# Side-chain swaps in a nanobody against a T9SS type A sorting domain-containing protein

The target was a T9SS type A sorting domain-containing protein from *Aquiflexum lacus*.

Target sequence: REITMYRELPPGEILIYPNPGREESNILVQLSGPGKVEIRIFDATGRLVYEEKEKQEGSFVRNLDLRGLSAGMYQVIVNSGNEVMTGRLVKEE

Starting nanobody, numbered sequentially: QVQLVESGGGLVRTGGSLRLSCAASGSGSDILLAKWYRQAPGLQREWIATITIFGLISYASSVEGRFTGSRENEETVYLYLNNLEPEDTAVYYCEVAILDTFKQYWGQGTQVTVSS

The two are predicted to dock like this:
């Protein structure tokens, strides 16, 4: 199964799938420990295009709606208070 | 369509134990990640534990040391509640993300009542 490679995601890392995405993508976050989680996504010019403020929680999945975003590269930043994780999302047309 | 069923709640005395179960069924129902929450009347829903397919289990500080999560198989997770206190009285919910789709589902909740 294509998804079985997720069995190897270490703590303190994120996975963005599908990547490139078209209409949807997902962020899987494996935290080293629970924290107050915040998600921000920036476009190639550094403009904030998505923000989510969170409650205290452990590892999680977020489903992203990419409709309305231009094709291109995006920087995903997840901050748990104890760690900052980053990833690159590519949106295709 | 995936369906989740929580079970295992009930009435116990202070100091007692329960085992909660969260089972996914339906096509493509392998669990990627399961989160346990609880909600007492008049309070906000509280995250209490997370179990991932990767074997990592994390707990909120309010329950660490008393509650233990485990993964029974690809479709079922447990939460063992030990040394229960009246303050643990709540409806307990699980939320899962499904491995193949990353879609998330909630169960209906199971009531835990701890008497003095």
């Amino acid at each position: 199964r294509e998804i079985t490679m997720y069995r190897e995601l270490p703590p303190g890392e994120i996975l963005i799938y599908p990547n490139p995405g078209r209409e949807e993508s997902n962020i899987l976050v494996q935290l080293s420990g629970p924290g107050k989680v915040e998600i921000r996504i920036f476009d190639a010019t550094g403009r904030l295009v998505y923000e989510e403020k969170e409650k205290q929680e452990g590892s999680f999945v977020r489903n992203l709606d990419l409709r309305g975003l231009s094709a291109g590269m995006y920087q995903v930043i997840v901050n748990s208070g104890n760690e900052v994780m980053t990833g690159r999302l590519v949106k295709e047309e | 369509q995936v369906q989740l069923v929580e079970s295992g709640g009930g009435l116990v005395r202070t100091g007692g134990s329960l085992r909660l179960s969260c089972a996914a069924s339906g096509s493509g129902s392998d669990i990627l990640l399961a989160k346990w929450y609880r909600q007492a009347p008049g309070l906000q829903r509280e995250w209490i534990a997370t179990i991932t397919i990767f074997g990592l289990i994390s707990y909120a500080s309010s329950v660490e040391g008393r509650f233990t999560g485990s993964r029974e198989n690809e479709e079922t997770v447990y939460l063992y509640l030990n040394n229960l206190e009246p303050e643990d009285t709540a409806v307990y919910y699980c939320e899962v993300a499904i491995l193949d789709t990353f879609k998330q589902y909630w169960g209906q909740g199971t009531q835990v009542t701890v008497s003095s």

All structures and binding effects described here were predicted by computer, not measured at the bench.

## Design 1: F102A

F102A improved predicted binding. In CDR3, Phe102 had touched target Tyr6, Asn26, Leu28 and Val61 and hydrogen-bonded to the Asn63 backbone; alanine retained only Asn26 and Val61. Binder Lys35 traded its salt bridge with target Glu57 for a hydrogen bond to the Ser59 backbone and left the like-charged Arg62, while binder Tyr37 picked up Glu57. Removing the ring may have let the nanobody settle differently. This design became the parent.

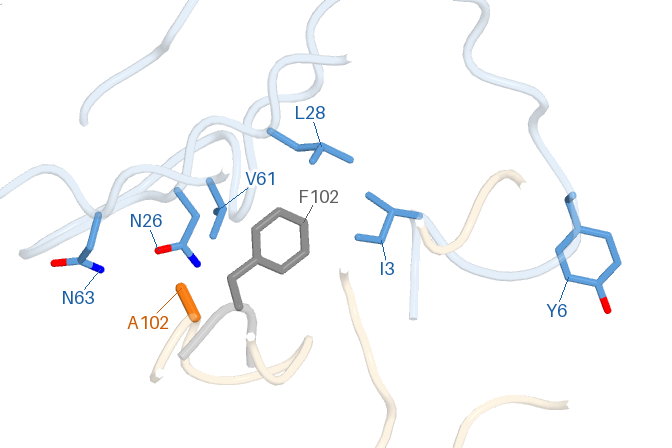
F102A beside target Tyr6, Asn26, Leu28 and Val61, with the old side chain gray, the new one orange and target residues blue. Each close-up shows one of several predicted models, with close polar atoms joined by dashes; only those that persist from model to model count as bonds in the text.

## Design 2: L99Q

L99Q made a far poorer predicted binder, with no reliable placement on the target. CDR3 Leu99 had lain against target Ile3 and Tyr17 and hydrogen-bonded to the Tyr17 backbone. A polar amide probably suited these greasy neighbors badly.

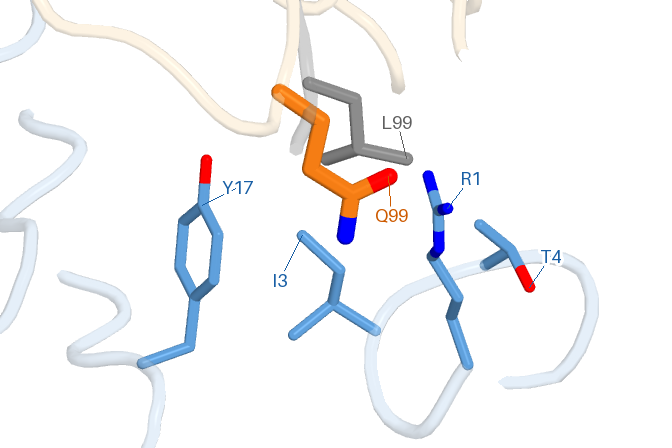
L99Q, overlaid on the parent's pose, near target Ile3 and Tyr17.

## Design 3: L33H+T52I

L33H+T52I was far inferior by the score and could not be positioned with confidence. CDR1 Leu33 had rested on target Phe60 and Val61, and CDR2 Thr52 had hydrogen-bonded to target Gln30. One swap brought polarity to a hydrophobic contact and the other removed a hydroxyl, so either could have been responsible.

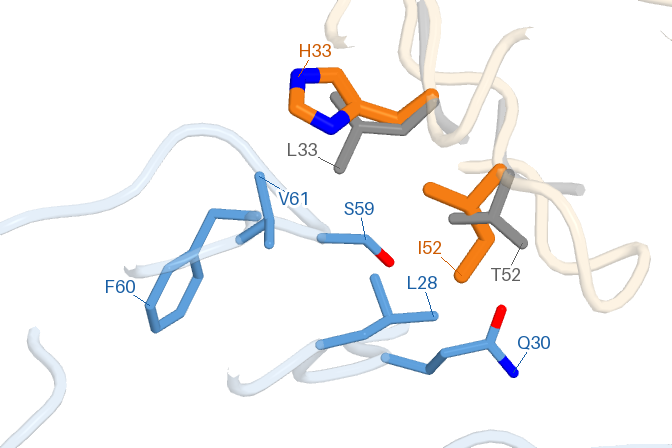
L33H+T52I, overlaid on the parent's pose, with target Gln30, Phe60 and Val61.

## Design 4: F54M

F54M was predicted to bind more weakly. CDR2 Phe54 had spanned target loop residues Arg7, Glu8 and Leu9 and strand residues Leu15, Leu28 and Gln30. Methionine reached Tyr6 but lost Glu8, Leu15 and Leu28, suggesting that a flexible chain filled this site less well than a flat ring.

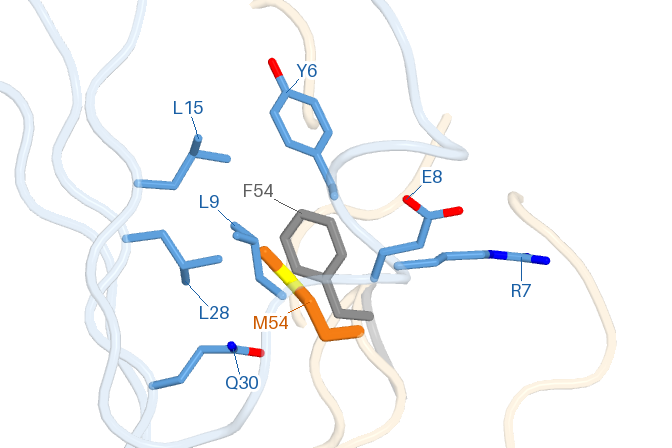
F54M among target Tyr6, Arg7, Glu8, Leu9, Leu15, Leu28 and Gln30.

## Design 5: K35S+F54W+L56F

K35S+F54W+L56F sharply reduced predicted binding and left the pose uncertain. In the parent, CDR1 Lys35 bonded to the backbone of target Glu57 and Ser59, and CDR2 Leu56 touched target Pro11, Gln30 and Leu31. Serine may have been too short, or the larger side chains at 54 and 56 too crowded; the swaps were not separated.

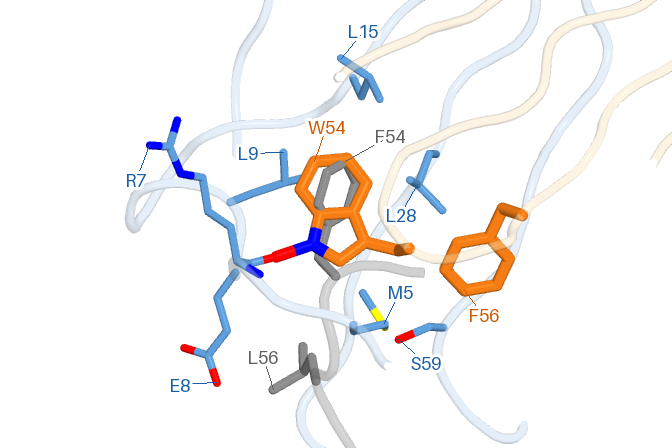
F54W and L56F with target Arg7, Glu8, Leu9, Leu15 and Leu28.

## Design 6: L33I+T50I+L99T

L33I+T50I+L99T was expected to hurt badly, and no dependable complex emerged. CDR2 Thr50 lost the hydroxyl available for its hydrogen bond to the target Glu57 backbone. Both binder leucines became β-branched residues, which may have fitted poorly against target Phe60 and Val61 (position 33) or Ile3 and Tyr17 (position 99).

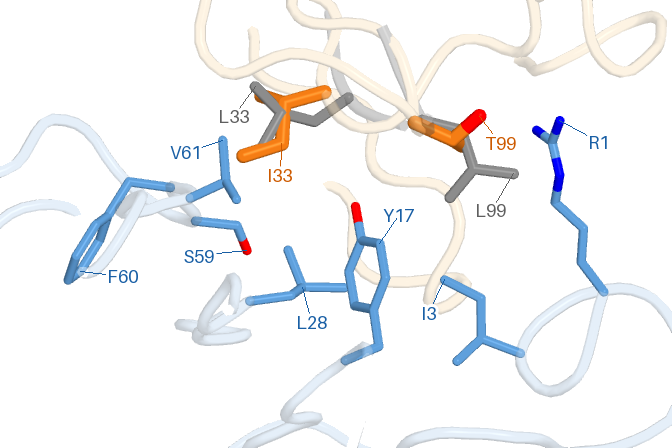
L33I and L99T, overlaid on the parent's pose, near target Ile3, Tyr17, Phe60 and Val61.

## Design 7: T50N+L56M+I57T

T50N+L56M+I57T, all in CDR2, was a better predicted binder and became the parent. Thr50 had hydrogen-bonded to the backbone of target Glu57; Asn50 bonded to that of Ser59 too, as binder Lys35 let go of it. An amide can both donate and accept, which suits exposed loop backbone. Met56 exchanged target Pro11 for Ser32, keeping Gln30 and Leu31, while binder position 57 made no lasting contact before or after. The gain belonged to the set as a whole.

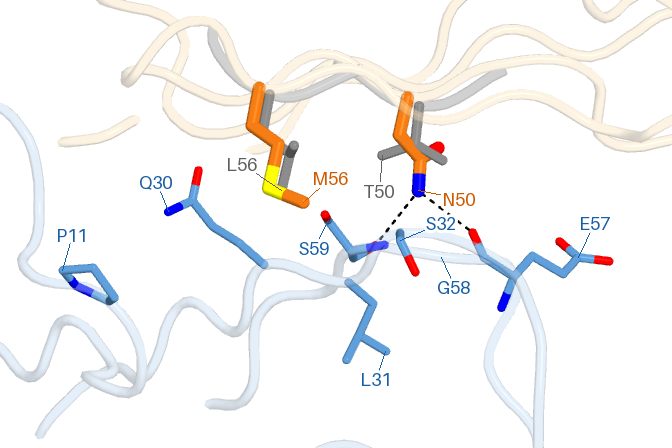
T50N and L56M with target Gln30, Leu31, Ser32, Glu57 and Ser59.

## Design 8: I98L

I98L left predicted binding essentially unchanged, and the parent was kept. Both isomers at this CDR3 position only grazed target Tyr17, so their shape presumably mattered little.

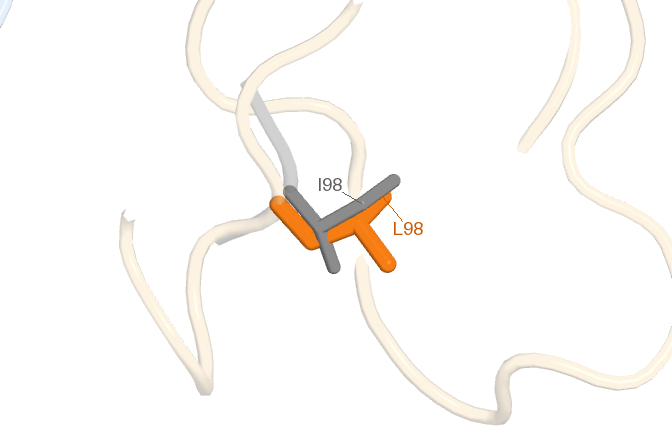
I98L, with no target residue near enough to draw.

## Design 9: I53L+S58P+I98G

I53L+S58P+I98G was predicted to bind much more weakly, without a trustworthy pose. Binder Ile53 had only brushed target Tyr6 and Leu28, as Ile98 had Tyr17, while Ser58 sat against target Ser32. With so little direct contact at stake, the cause may have been conformational: proline restricts the backbone and glycine loosens it.

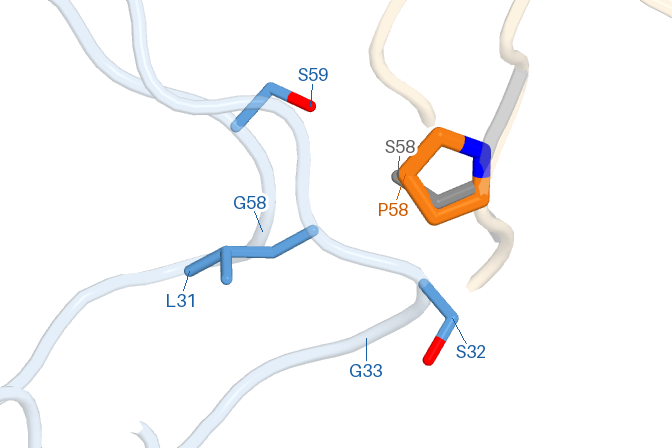
S58P, overlaid on the parent's pose, beside target Leu31, Ser32 and Gly33.

## Design 10: I53V+A102V

I53V+A102V was inferior by the score. Val53 remained marginal, skimming target Ile3 and Leu28, and Val102 touched target Asn26 as alanine had. These contacts explained little, although binder Leu99 lost its hydrogen bond to the target Tyr17 backbone, perhaps reflecting a shift in CDR3.

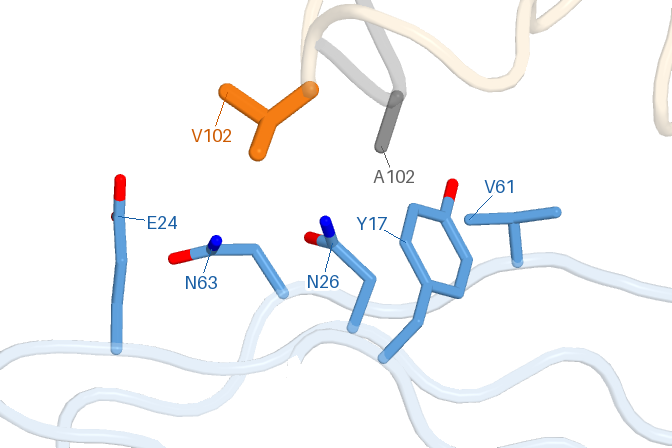
A102V near target Tyr17, Asn26 and Val61.

## Design 11: L32F+N50T+M56L

L32F+N50T+M56L was a much poorer predicted binder whose placement was unresolved. CDR1 Leu32 had nestled among target Tyr17, Leu28 and Val61, where a phenyl ring may have been too bulky. The other swaps restored residues that had supported a pose earlier, casting suspicion on Phe32 without isolating it.

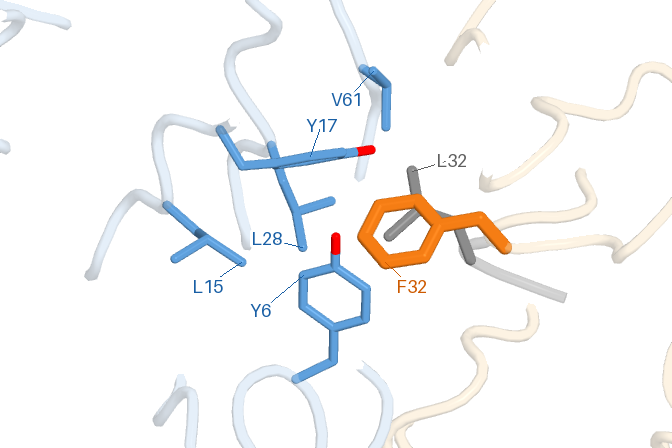
L32F among target Tyr17, Leu28 and Val61.

## Design 12: F54I

F54I reduced predicted binding. Isoleucine held only target Tyr6 and Gln30, giving up the ring's contacts with Arg7, Glu8, Leu9, Leu15 and Leu28. Nearby, binder Met56 lost target Leu31 and Ser32. As with methionine, hydrophobicity alone seemed unable to replace the breadth of phenylalanine.

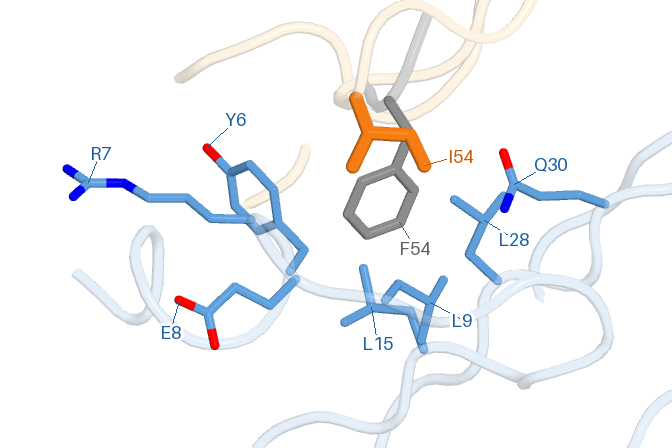
F54I with target Tyr6, Arg7, Leu9, Leu15, Leu28 and Gln30.

## Design 13: N50T+D100E+A102F

N50T+D100E+A102F was expected to hurt. Phe102 added target Tyr17, Ile27 and Val61 to alanine's Asn26 contact, and Glu100 just reached Tyr17, where aspartate had made no stable contact. However, Thr50 lacked the bond to the target Ser59 backbone, binder Leu32 left Tyr17, and binder Met56 and Ser58 both left Ser32. The ring's extra contacts may have come at the expense of seating elsewhere.

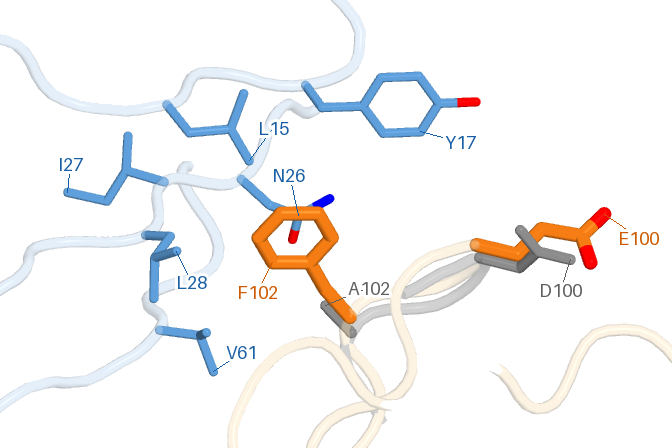
D100E and A102F near target Tyr17, Asn26, Ile27 and Val61.

## Design 14: S58W+L99Y+A102S

With S58W+L99Y+A102S, predicted binding fell steeply and the model found no convincing arrangement. Large rings replaced binder Ser58, beside target Ser32, and Leu99, against target Tyr6 and Tyr17. Crowding at either site was plausible, though the new hydroxyl at 102, by target Asn26, could not be excluded.

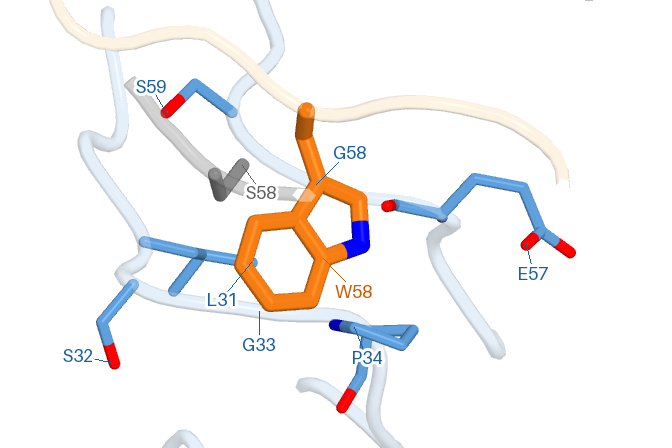
S58W beside target Ser32, Gly33 and Pro34.

## Design 15: T52I

T52I alone was far inferior by the score, with no well-defined pose. Thr52 had both touched and hydrogen-bonded to target Gln30. Isoleucine is also β-branched but is larger and lacks the hydroxyl, so it probably crowded the glutamine or left its amide unpartnered. This swap might also have sufficed to undo design 3.

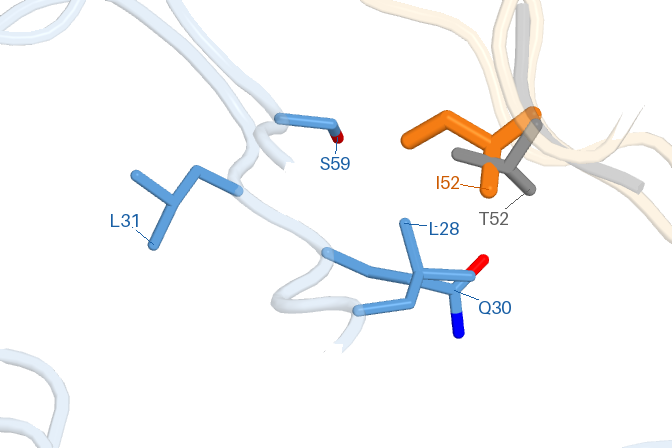
T52I, overlaid on the parent's pose, next to target Leu28 and Gln30.

## Design 16: M56Y+S58T

M56Y+S58T was predicted to bind more tightly and was carried forward. Tyr56 kept methionine's contacts with target Gln30, Leu31 and Ser32. Thr58 retained serine's contact with Ser32 and added Gly33 and a hydrogen bond to the Leu31 backbone, while binder Thr52 gained target Leu28. The pair may have seated CDR2 more snugly, but neither swap was tested alone.

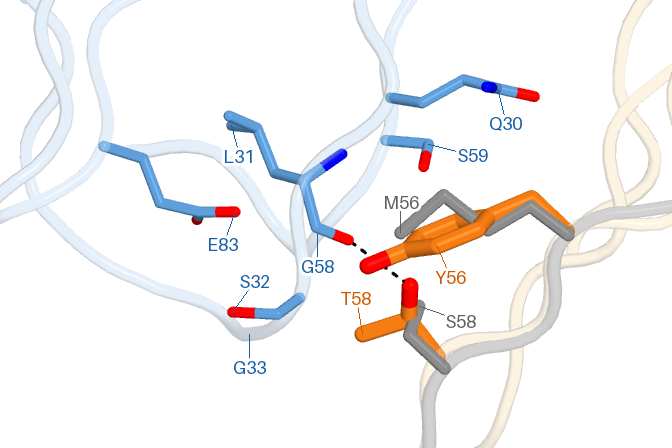
M56Y+S58T along target Gln30, Leu31, Ser32 and Gly33.

## What the predictions favored

Design 16 was the best overall, a far better predicted binder than the start, with a confidently modelled interface. It carried T50N+L56Y+I57T+S58T+F102A.

Final sequence: QVQLVESGGGLVRTGGSLRLSCAASGSGSDILLAKWYRQAPGLQREWIANITIFGYTTYASSVEGRFTGSRENEETVYLYLNNLEPEDTAVYYCEVAILDTAKQYWGQGTQVTVSS

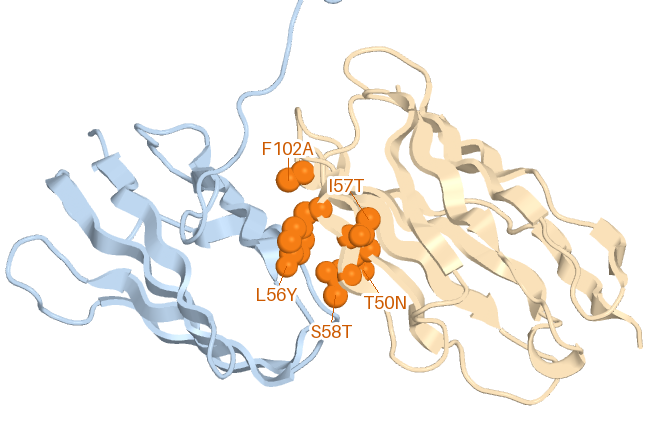
The final complex, with the target pale blue, the nanobody pale orange and side chains differing from the start as orange spheres.

The predictions favored hydrophobic cover for the target's strands. Binder Leu32 and Leu33 together covered target Tyr17, Leu28, Phe60 and Val61, and Leu99 met Tyr6 and Tyr17. Phe54 bridged the target's Arg7–Leu9 loop to Leu15, Leu28 and Gln30. Single swaps supported the choices at 54 and 99, whereas 32 and 33 changed only in combinations.

Around that core, the models favored compact hydrogen-bonding residues on the binder: Thr52 for target Gln30, Asn50 for the Glu57 and Ser59 backbone, and Thr58 for the Leu31 backbone. Tyr56 lay along target Gln30–Ser32, and framework Tyr37 and Trp47 met target Glu57. At binder position 102, alanine was preferred even though phenylalanine touched more of the target.

The clearest things to avoid were glutamine at binder position 99, isoleucine at 52, and methionine or isoleucine at 54. On the weaker evidence of combined swaps, the predictions also disfavored rings at 32 and 99, proline or tryptophan at 58, and glycine at 98.